# Substitutions in a nanobody against ribose-5-phosphate isomerase A

The target was ribose-5-phosphate isomerase A from Gammaproteobacteria.

Target sequence: MNFKHLKKKVAIEAINYLHSGITIGVGTGSTVFYLIKELKKISHLIYGAVSSSKSSTYFLKNNKINIININQINSLQIYIDSADEVDDKKRMIKGGGGALTGEKIISSISDIFICIVDKSKKVSKIGSKFPIPIEVIPMSTSYVCQEIKKLGGIPKVRKNFFTDYGNIIIDVYHLNMSNPLKTELYINSIVGVVTVGIFAKKKADIVLISSENGIKIL

Starting nanobody, numbered sequentially: EVQLVESGGGLVQPGGSLRLSCAASGFKDDDDISSWVRQAPGKGLEWVATIDEDGEDIDYVDSVKGRFTISRDNAKKSLYLQMNSLRAEDTAVYYCAKDTDDFLDGFYRGQGTLVTVSS

In silico complex, binder last:
């Protein structure tokens, strides 16, 4: 099923939150691709962008948007990204595509996180549709898998895949998500874990949800 | 489970042509941004060509514009790169990649398909 029109709709709405001279944090994914096309149309109003991934960096450059080195700034006003799942409390599952570390770093320095999704991403309980990705330092892969098994999760190492940082992704099935924040914090504490695709500590501040009937705002 | 399998590489003389294919399986639908990415010996990854879900938005890196054509066939779940007027600097391992909003997006690295342009 093709949701191109819904992706474009929510990307257009997100532009309305920007002000002249902004440095914007830009996420990763197919909805973000259309956000970047919309940013091109107002590129004269944008100072630059901090990119979450190599693919988004390519798309931003190809659309004539200046790339800002995140290490040269102290904070961002607005970060716009999509999510794999989002709940009513604006918590998210992200990073199924492997960009979770860049996404979490940028979200952590941003004043406002705007999540842009179509209605299919809205869930009652995060972790209900997709496995939870964990980015790990390669030498820690087996150890982290054993720790995840102790939590009752079923870890699966993503084959033939490395993140932008050269790390491994472990996709975790059947993880107990009754308390997402507790689970996020615990998994992050395991030696060798870079980060986990649970965004319960740093959540979205605004969620834009497109459907055939328009835009819903949380 | 997601798979991307590249094929069609080989040895070709400068000025020649090759057609690369990428067979995709396990993806939910056609709602992805698909790319060809290459890695020349000793160099980093370079995005070469990008095509959106329905083929309406297509981008190329300047060095291949006019010589390479990306296309997709959503019924066959296939991505293609027609490479014409090949040059020595096009020598690389070529990979396909997809960007989506769910856990299926990312850069998948099987062996890729090697293109060698040499006299």
């Amino acid at each position: 099923m093709n949701f191109k029109h819904l992706k474009k709709k929510v990307a257009i709405e997100a532009i309305n939150y920007l002000h002249s001279g902004i440095t914007i944090g830009v996420g990763t994914g197919s909805t973000v691709f259309y956000l970047i096309k919309e940013l091109k149309k107002i590129s004269h109003l944008i100072y630059g962008a901090v990119s979450s991934s190599k693919s988004s960096t390519y798309f931003l450059k190809n659309n004539k948007i200046n790339i800002i080195n995140i290490n040269q700034i102290n904070s961002l006003q607005i970060y716009i990204d999509s999510a794999d799942e989002v709940d009513d409390k604006k918590r998210m599952i992200k990073g199924g595509g492997g960009a979770l570390t860049g996404e979490k770093i940028i979200s952590s320095i941003s004043d406002i996180f705007i999540c842009i999704v179509d209605k299919s991403k809205k869930v009652s309980k995060i972790g209900s549709k997709f496995p939870i990705p964990i980015e790990v330092i390669p030498m820690s892969t087996s150890y982290v898998c054993q720790e995840i098994k102790k939590l009752g999760g079923i870890p699966k190492v993503r084959k033939n895949f490395f993140t932008d940082y050269g790390n491994i992704i472990i996709d975790v099935y059947h993880l107990n998500m009754s308390n997402p924040l507790k689970t996020e914090l615990y998994i992050n504490s395991i030696v060798g874990v870079v980060t986990v695709g649970i965004f319960a500590k740093k959540k979205a501040d605004i969620v834009l949800i497109s459907s055939e009937n328009g835009i819903k705002i949380l | 489970e997601v798979q991307l399998v590249e094929s069609g590489g080989g040895l070709v003389q400068p000025g020649g042509s090759l057609r690369l294919s990428c067979a995709a399986s396990g993806f939910k639908d056609d709602d992805d941004i698909s790319s060809w990415v290459r890695q020349a010996p000793g160099k980093g990854l370079e995005w070469v060509a990008t095509i959106d879900e329905d083929g309406e938005d297509i981008d190329y890196v300047d060095s291949v514009k006019g010589r390479f054509t990306i296309s997709r066939d959503n019924a066959k779940k296939s991505l293609y790169l027609q490479m014409n007027s090949l040059r020595a600097e096009d020598t690389a391992v070529y990979y396909c990649a997809k960007d989506t909003d769910d856990f299926l997006d990312g850069f998948y690295r099987g062996q890729g398909t090697l293109v060698t342009v040499s006299s």

Every structure and outcome here reflects a prediction model's view of the interface, not a laboratory measurement.

## Trial 1: E53->N

This substitution was predicted to be tolerated, and the starting design remained the template, the best design so far. In the binder's CDR2, E53 had formed a salt bridge with target K7 and a hydrogen bond to target Y34. Neutral asparagine only grazed target N2, suggesting that those bonds were dispensable.

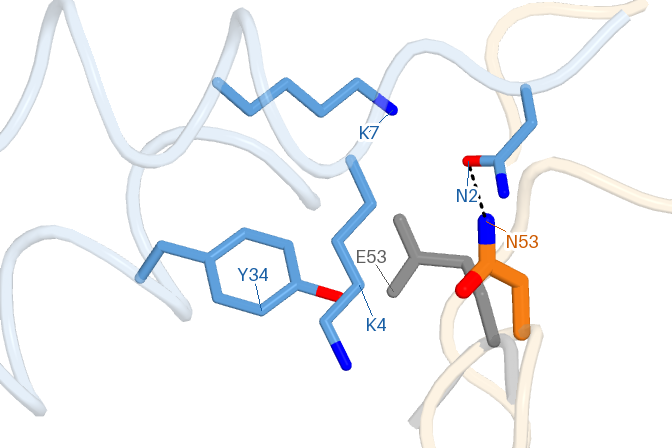
E53->N is shown with the old side chain gray, the new one orange and target N2, K4, K7 and Y34 blue. The close-ups each come from a single predicted structure, whose polar contacts are dashed; some don't hold up in repeat predictions, and the text doesn't count them.

## Trial 2: D54->N

The variant scored level with the template and was not kept. D54 in CDR2 had lain against target K4 in a salt bridge. The similarly sized asparagine hydrogen-bonded to target N2 instead, which may have offset the loss.

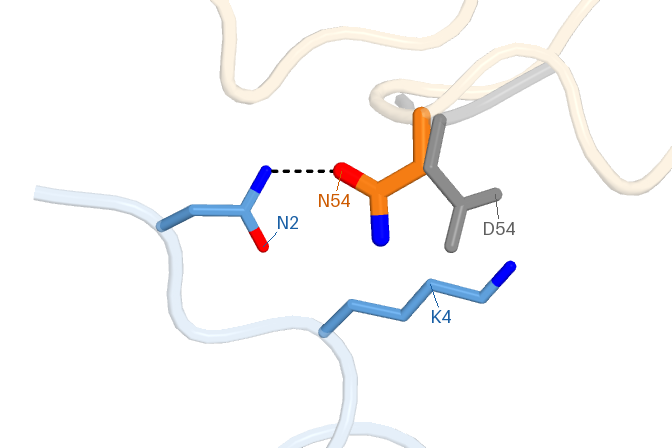
D54->N is shown beside target N2 and K4.

## Trial 3: D29->F, I33->F, F103->S, F107->E

Together these underperformed in silico. I33 in CDR1 had rested on target S30, F33 and Y34, whereas phenylalanine met G29 and S30 in a shifted pose. The other new side chains made little or no contact, and binder D101 lost its packing against target S30 and T31. Extra bulk at position 33 was a possible cause.

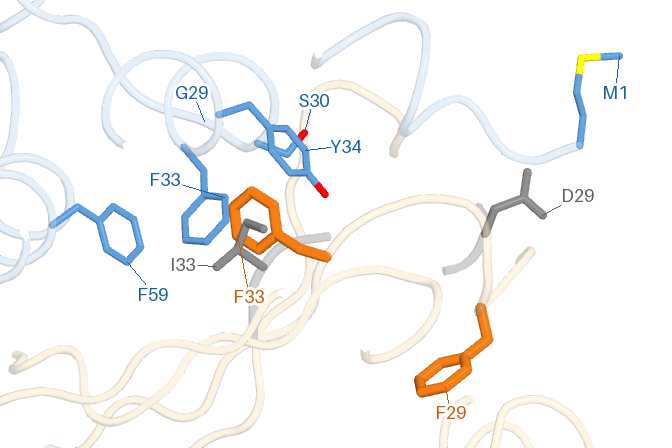
I33->F and D29->F appear with target M1, G29, S30, F33 and Y34.

## Trial 4: I33->N, E53->F, E56->Y, D101->K

This set scored far below the template. The model could not place the binder reliably, so its new contacts were unknown. Binder E53 and E56 had paired with target K7 and K4, while D101 in CDR3 had hydrogen-bonded to target S30 and T31. Removing these acids and the hydrophobic I33 probably suited the lysine-rich, partly aromatic surface poorly.

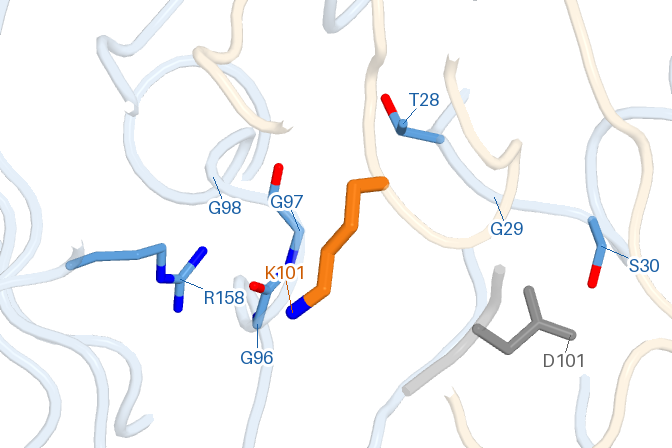
D101->K, laid onto the template's pose, is shown near target T28, G29, S30 and R158.

## Trial 5: D57->E

This substitution was predicted to improve binding, and the variant became the template. D57 in CDR2 had packed against target F33 and K37. Glutamate kept both contacts and added a salt bridge to K37, presumably because its extra methylene brought the carboxylate within reach.

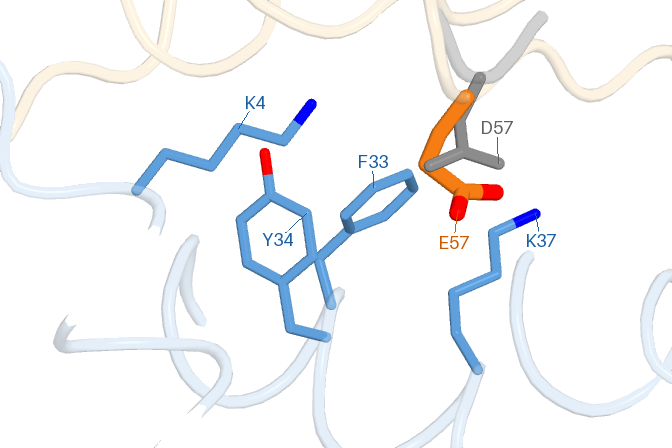
D57->E is shown with target K4, F33, Y34 and K37.

## Trial 6: I33->W, T50->F, D59->W, D99->Q

The combination was predicted to be severely damaging, and no trustworthy pose emerged. In the template, CDR2's T50 had touched target F33 and F59, D59 had paired with target K37, and CDR3's D99 had hydrogen-bonded to the target S30 backbone. The large aromatic replacements may have overcrowded this patch.

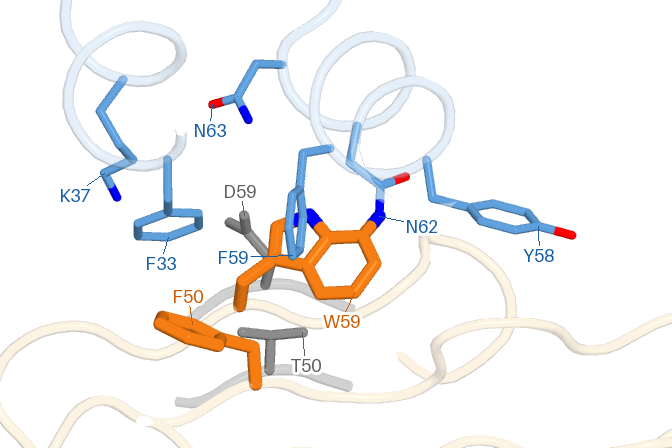
D59->W and T50->F appear with target F33, K37, Y58 and F59.

## Trial 7: D99->L, D101->E, F103->S, F107->E

These CDR3 substitutions were predicted to be tolerated but were not adopted. In this template, D101 had paired with target K7 while lying near the like-charged target D118. E101 instead hydrogen-bonded to target S30, T31 and S82 and paired with K121. Binder L99 packed against target G29 and F59, and E107 bonded to target S55. These gains may have balanced the loss of F103's packing against target F130 and P131.

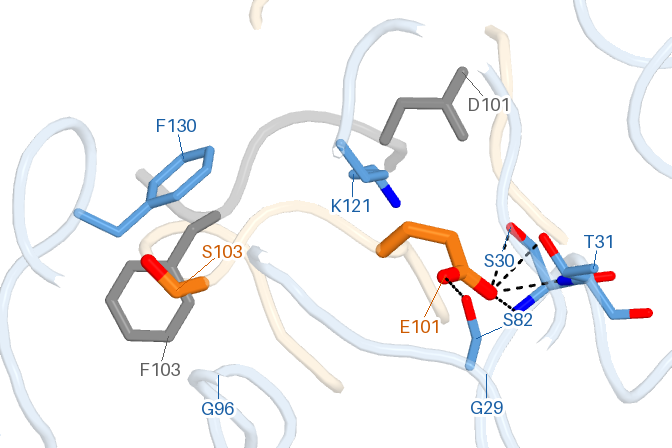
D101->E and F103->S appear with target S30, T31, S82, K121 and F130.

## Trial 8: D30->S, T50->I, E56->Y, D101->S

By the model, this variant was much less likely to bind. The pose moved, although binder I50 still met target F33 and F59, and position 30 remained out of contact. Y56 and S101 gave up salt bridges to target K4 and K7, so weaker charge pairing was a plausible explanation.

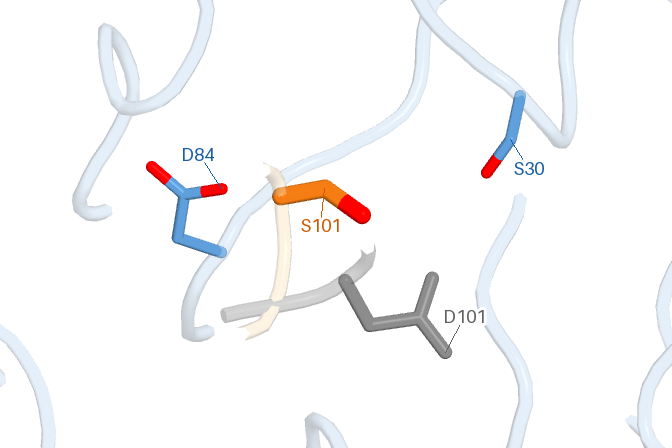
D101->S is shown near target S30 and D84, with the old binder laid onto the new pose.

## Trial 9: I33->F

Alone, this substitution scored below the template. Phenylalanine touched target S30, F33 and Y34 just as isoleucine had, but binder E57 left target K37 for K8. The larger ring apparently disturbed neighboring contacts, and new framework contacts with target Y58 and F59 did not compensate.

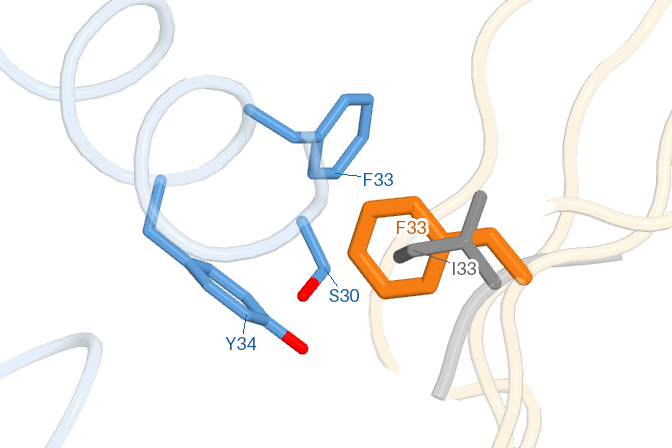
I33->F is shown against target S30, F33 and Y34.

## Trial 10: D32->N, D52->S, E53->K, D59->E

These were predicted to impair binding sharply, leaving the binder's placement uncertain. Binder D32 had lacked a stable partner, but D52 had engaged target K4 and Y34, and D59 had paired with target K37. Removing acids while putting a lysine at position 53, beside target K4, probably spoiled the charge match.

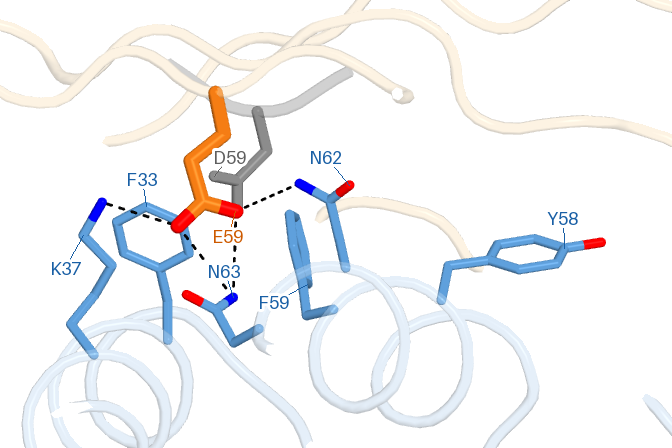
D59->E appears with target F33, K37, Y58 and F59.

## Trial 11: D30->S, I33->F, E57->D, F103->S

This set underperformed badly in silico. Shortened to aspartate, binder residue 57 traded target F33 and K37 for a salt bridge with K8, and S103 only brushed target F130. Position 33 kept its partners, and position 30 still had none. Undoing trial 5 while repeating trial 9 likely contributed.

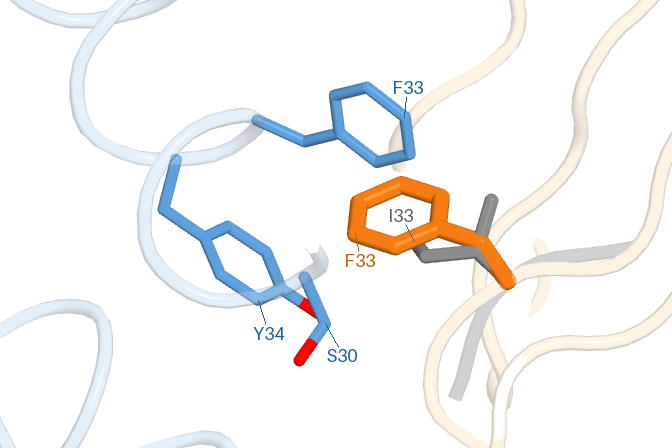
I33->F is drawn beside target S30, F33 and Y34.

## Trial 12: E57->Q, D101->A, F103->W, L104->F

The variant was less likely to bind, by the model. Binder Q57 still touched target F33 but lost the K37 salt bridge, and A101 lost the one to target K7. Further along CDR3, W103 retained only target F130, while F104 lost target P131. Larger rings seemed unable to make up for the missing charges.

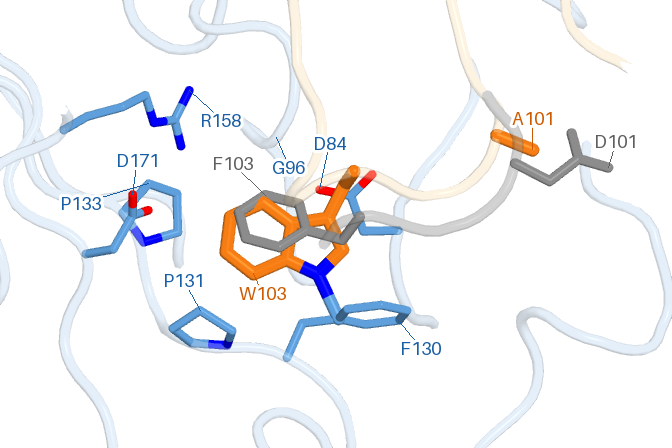
F103->W and D101->A appear with target D84, F130, P131 and R158.

## Trial 13: D32->A, I33->F, F103->S, F107->E

These scored below the template. Binder residue 33 exchanged target Y34 for F59, S103 and E107 made only glancing contacts, and A32 made no lasting one. The drop was consistent with I33->F alone, though the others could have contributed.

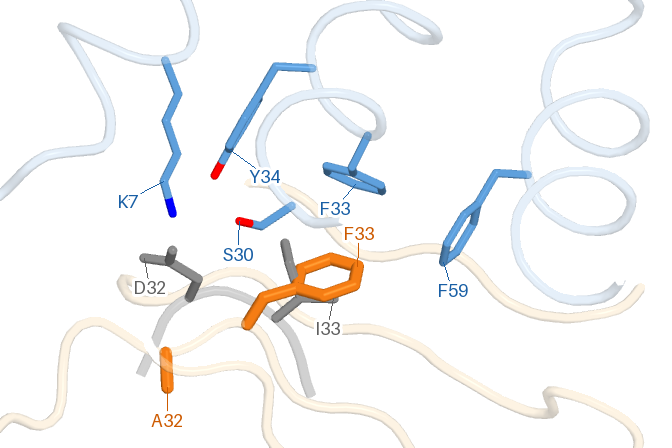
I33->F and D32->A appear with target K7, S30, F33, Y34 and F59.

## Trial 14: D54->Q

Glutamine here was predicted to be damaging. It replaced packing and a salt bridge at target K4 with a hydrogen bond to target N2. Asparagine had made the same exchange harmlessly on the earlier template, so the contacts did not explain the difference.

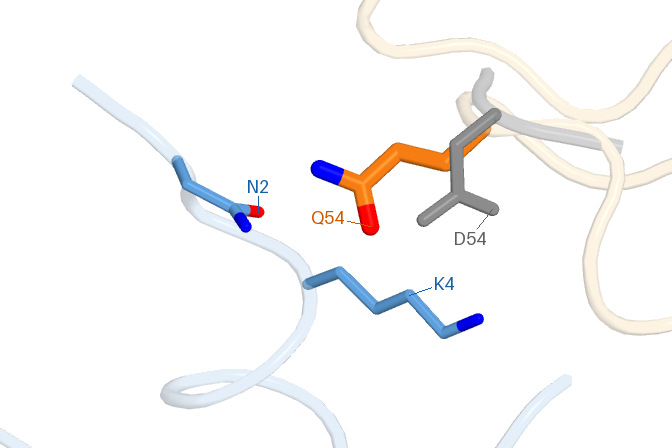
D54->Q is shown beside target N2 and K4.

## Trial 15: K28->T, F103->S, D105->E, F107->E

This combination outperformed the template in silico and replaced it. Where F103 had rested on target F130 and P131, S103 packed against D84 and F130 and hydrogen-bonded to D84, a good partner for a hydroxyl. Binder positions 28 and 105 stayed out of contact, and 107 remained peripheral. No single substitution could be credited, especially as F103->S and F107->E had appeared together in trials 3, 7 and 13 without a gain.

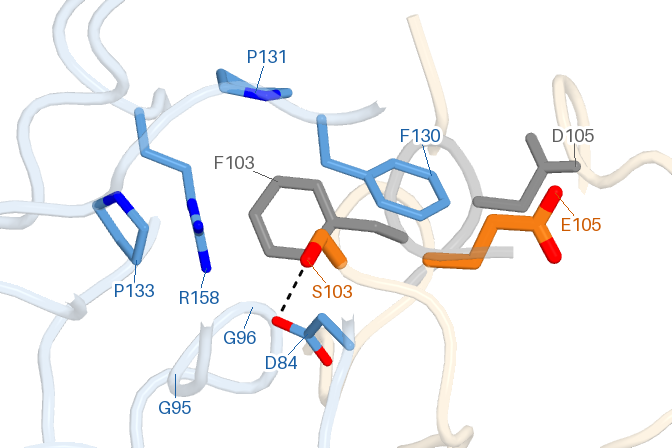
F103->S and D105->E appear with target D84, G96, F130 and P131.

## Trial 16: I33->F

On the new template, this substitution was predicted to impair binding greatly. Isoleucine had contacted target S30, F33, Y34 and F59, but phenylalanine reached only G29 and S30. Despite new bonds elsewhere, binder E53 lost its salt bridge to target K7, and D99 its bond to target S55. The ring seemingly could not fit the aromatic patch as isoleucine had.

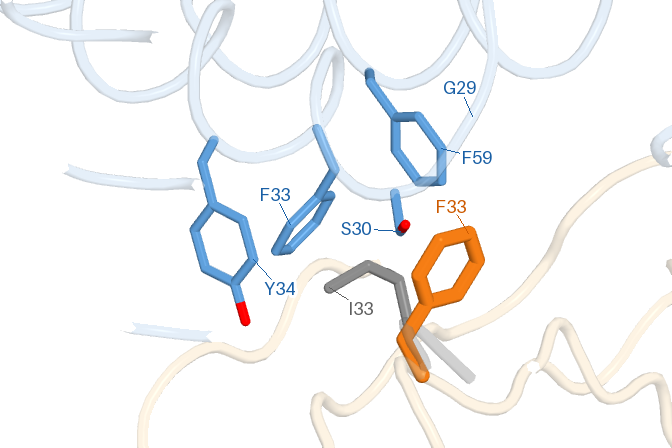
I33->F is shown with target G29, S30, F33, Y34 and F59.

## Trial 17: E53->V

Valine scored about the same as the template, which was retained. It packed against target N2 and K4, giving up glutamate's bonds to K7 and Y34. As in trial 1, a well-connected side chain appeared replaceable.

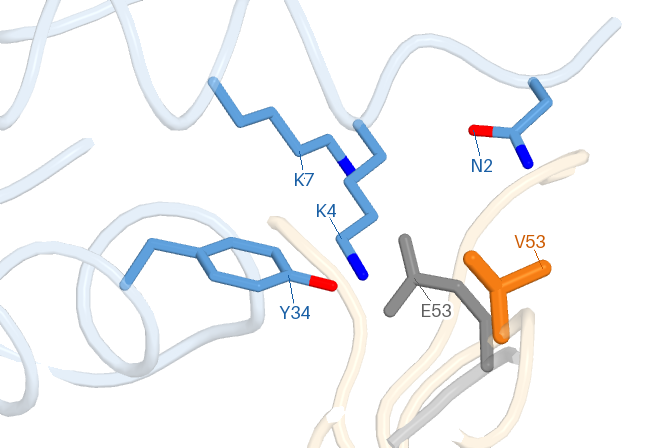
E53->V is shown with target N2, K4, K7 and Y34.

## Trial 18: I33->W, D52->N, E53->V, E57->W

The variant scored far below the template. Binder W33 lost target F59, and the CDR2 substitutions removed salt bridges to target K4, K7 and K37, although W57 packed against target K8, Y34 and K37. Since E53->V alone had been tolerated, the other substitutions were the likelier causes.

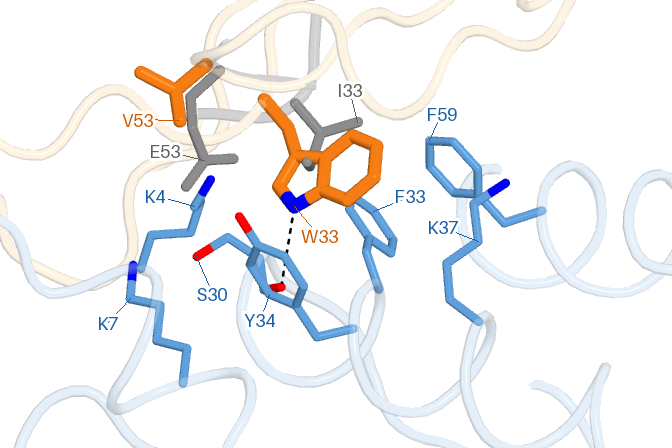
I33->W and E53->V appear with target K4, K7, F33, Y34 and F59.

## The best design: K28->T, D57->E, F103->S, D105->E, F107->E

The design from trial 15 was the best overall. It scored above the start, with moderate confidence in its predicted interface.

Final sequence: EVQLVESGGGLVQPGGSLRLSCAASGFTDDDDISSWVRQAPGKGLEWVATIDEDGEEIDYVDSVKGRFTISRDNAKKSLYLQMNSLRAEDTAVYYCAKDTDDSLEGEYRGQGTLVTVSS

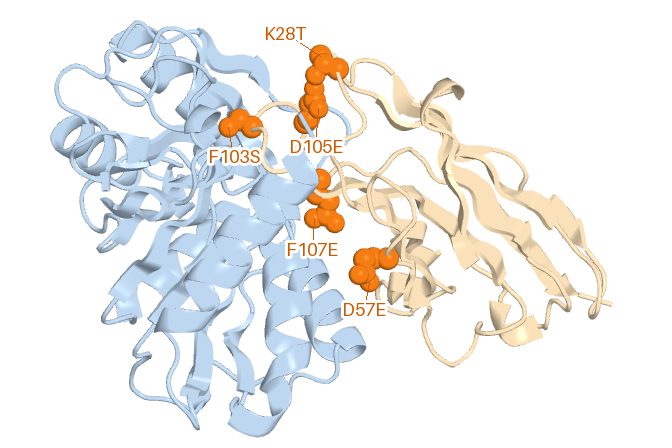
The final complex shows the target in pale blue, the binder in pale orange and side chains that differ from the start as orange spheres.

## What this target wants from a binder

The predictions favored an acidic CDR2 facing the target's lysines, with binder D52, D54 and E56 at K4, and E57 and D59 at K37. Glutamate at 57 was the only gain traced to a single substitution. Position 53 accepted asparagine or valine, while 54 tolerated asparagine but, on a later template, not glutamine.

Against target F33, Y34 and F59, the model preferred isoleucine at binder position 33, supported by T50, with framework W47 on nearby target Y58. In CDR3, it favored an acid at 101, near target S30 and T31, and packing against target F130. Serine at 103 could bond to target D84, but accompanied a gain in only one combination.

The predictions argued against aromatic bulk at binder position 33 and, on the weaker evidence of combined substitutions, against removing several lysine-facing acids at once.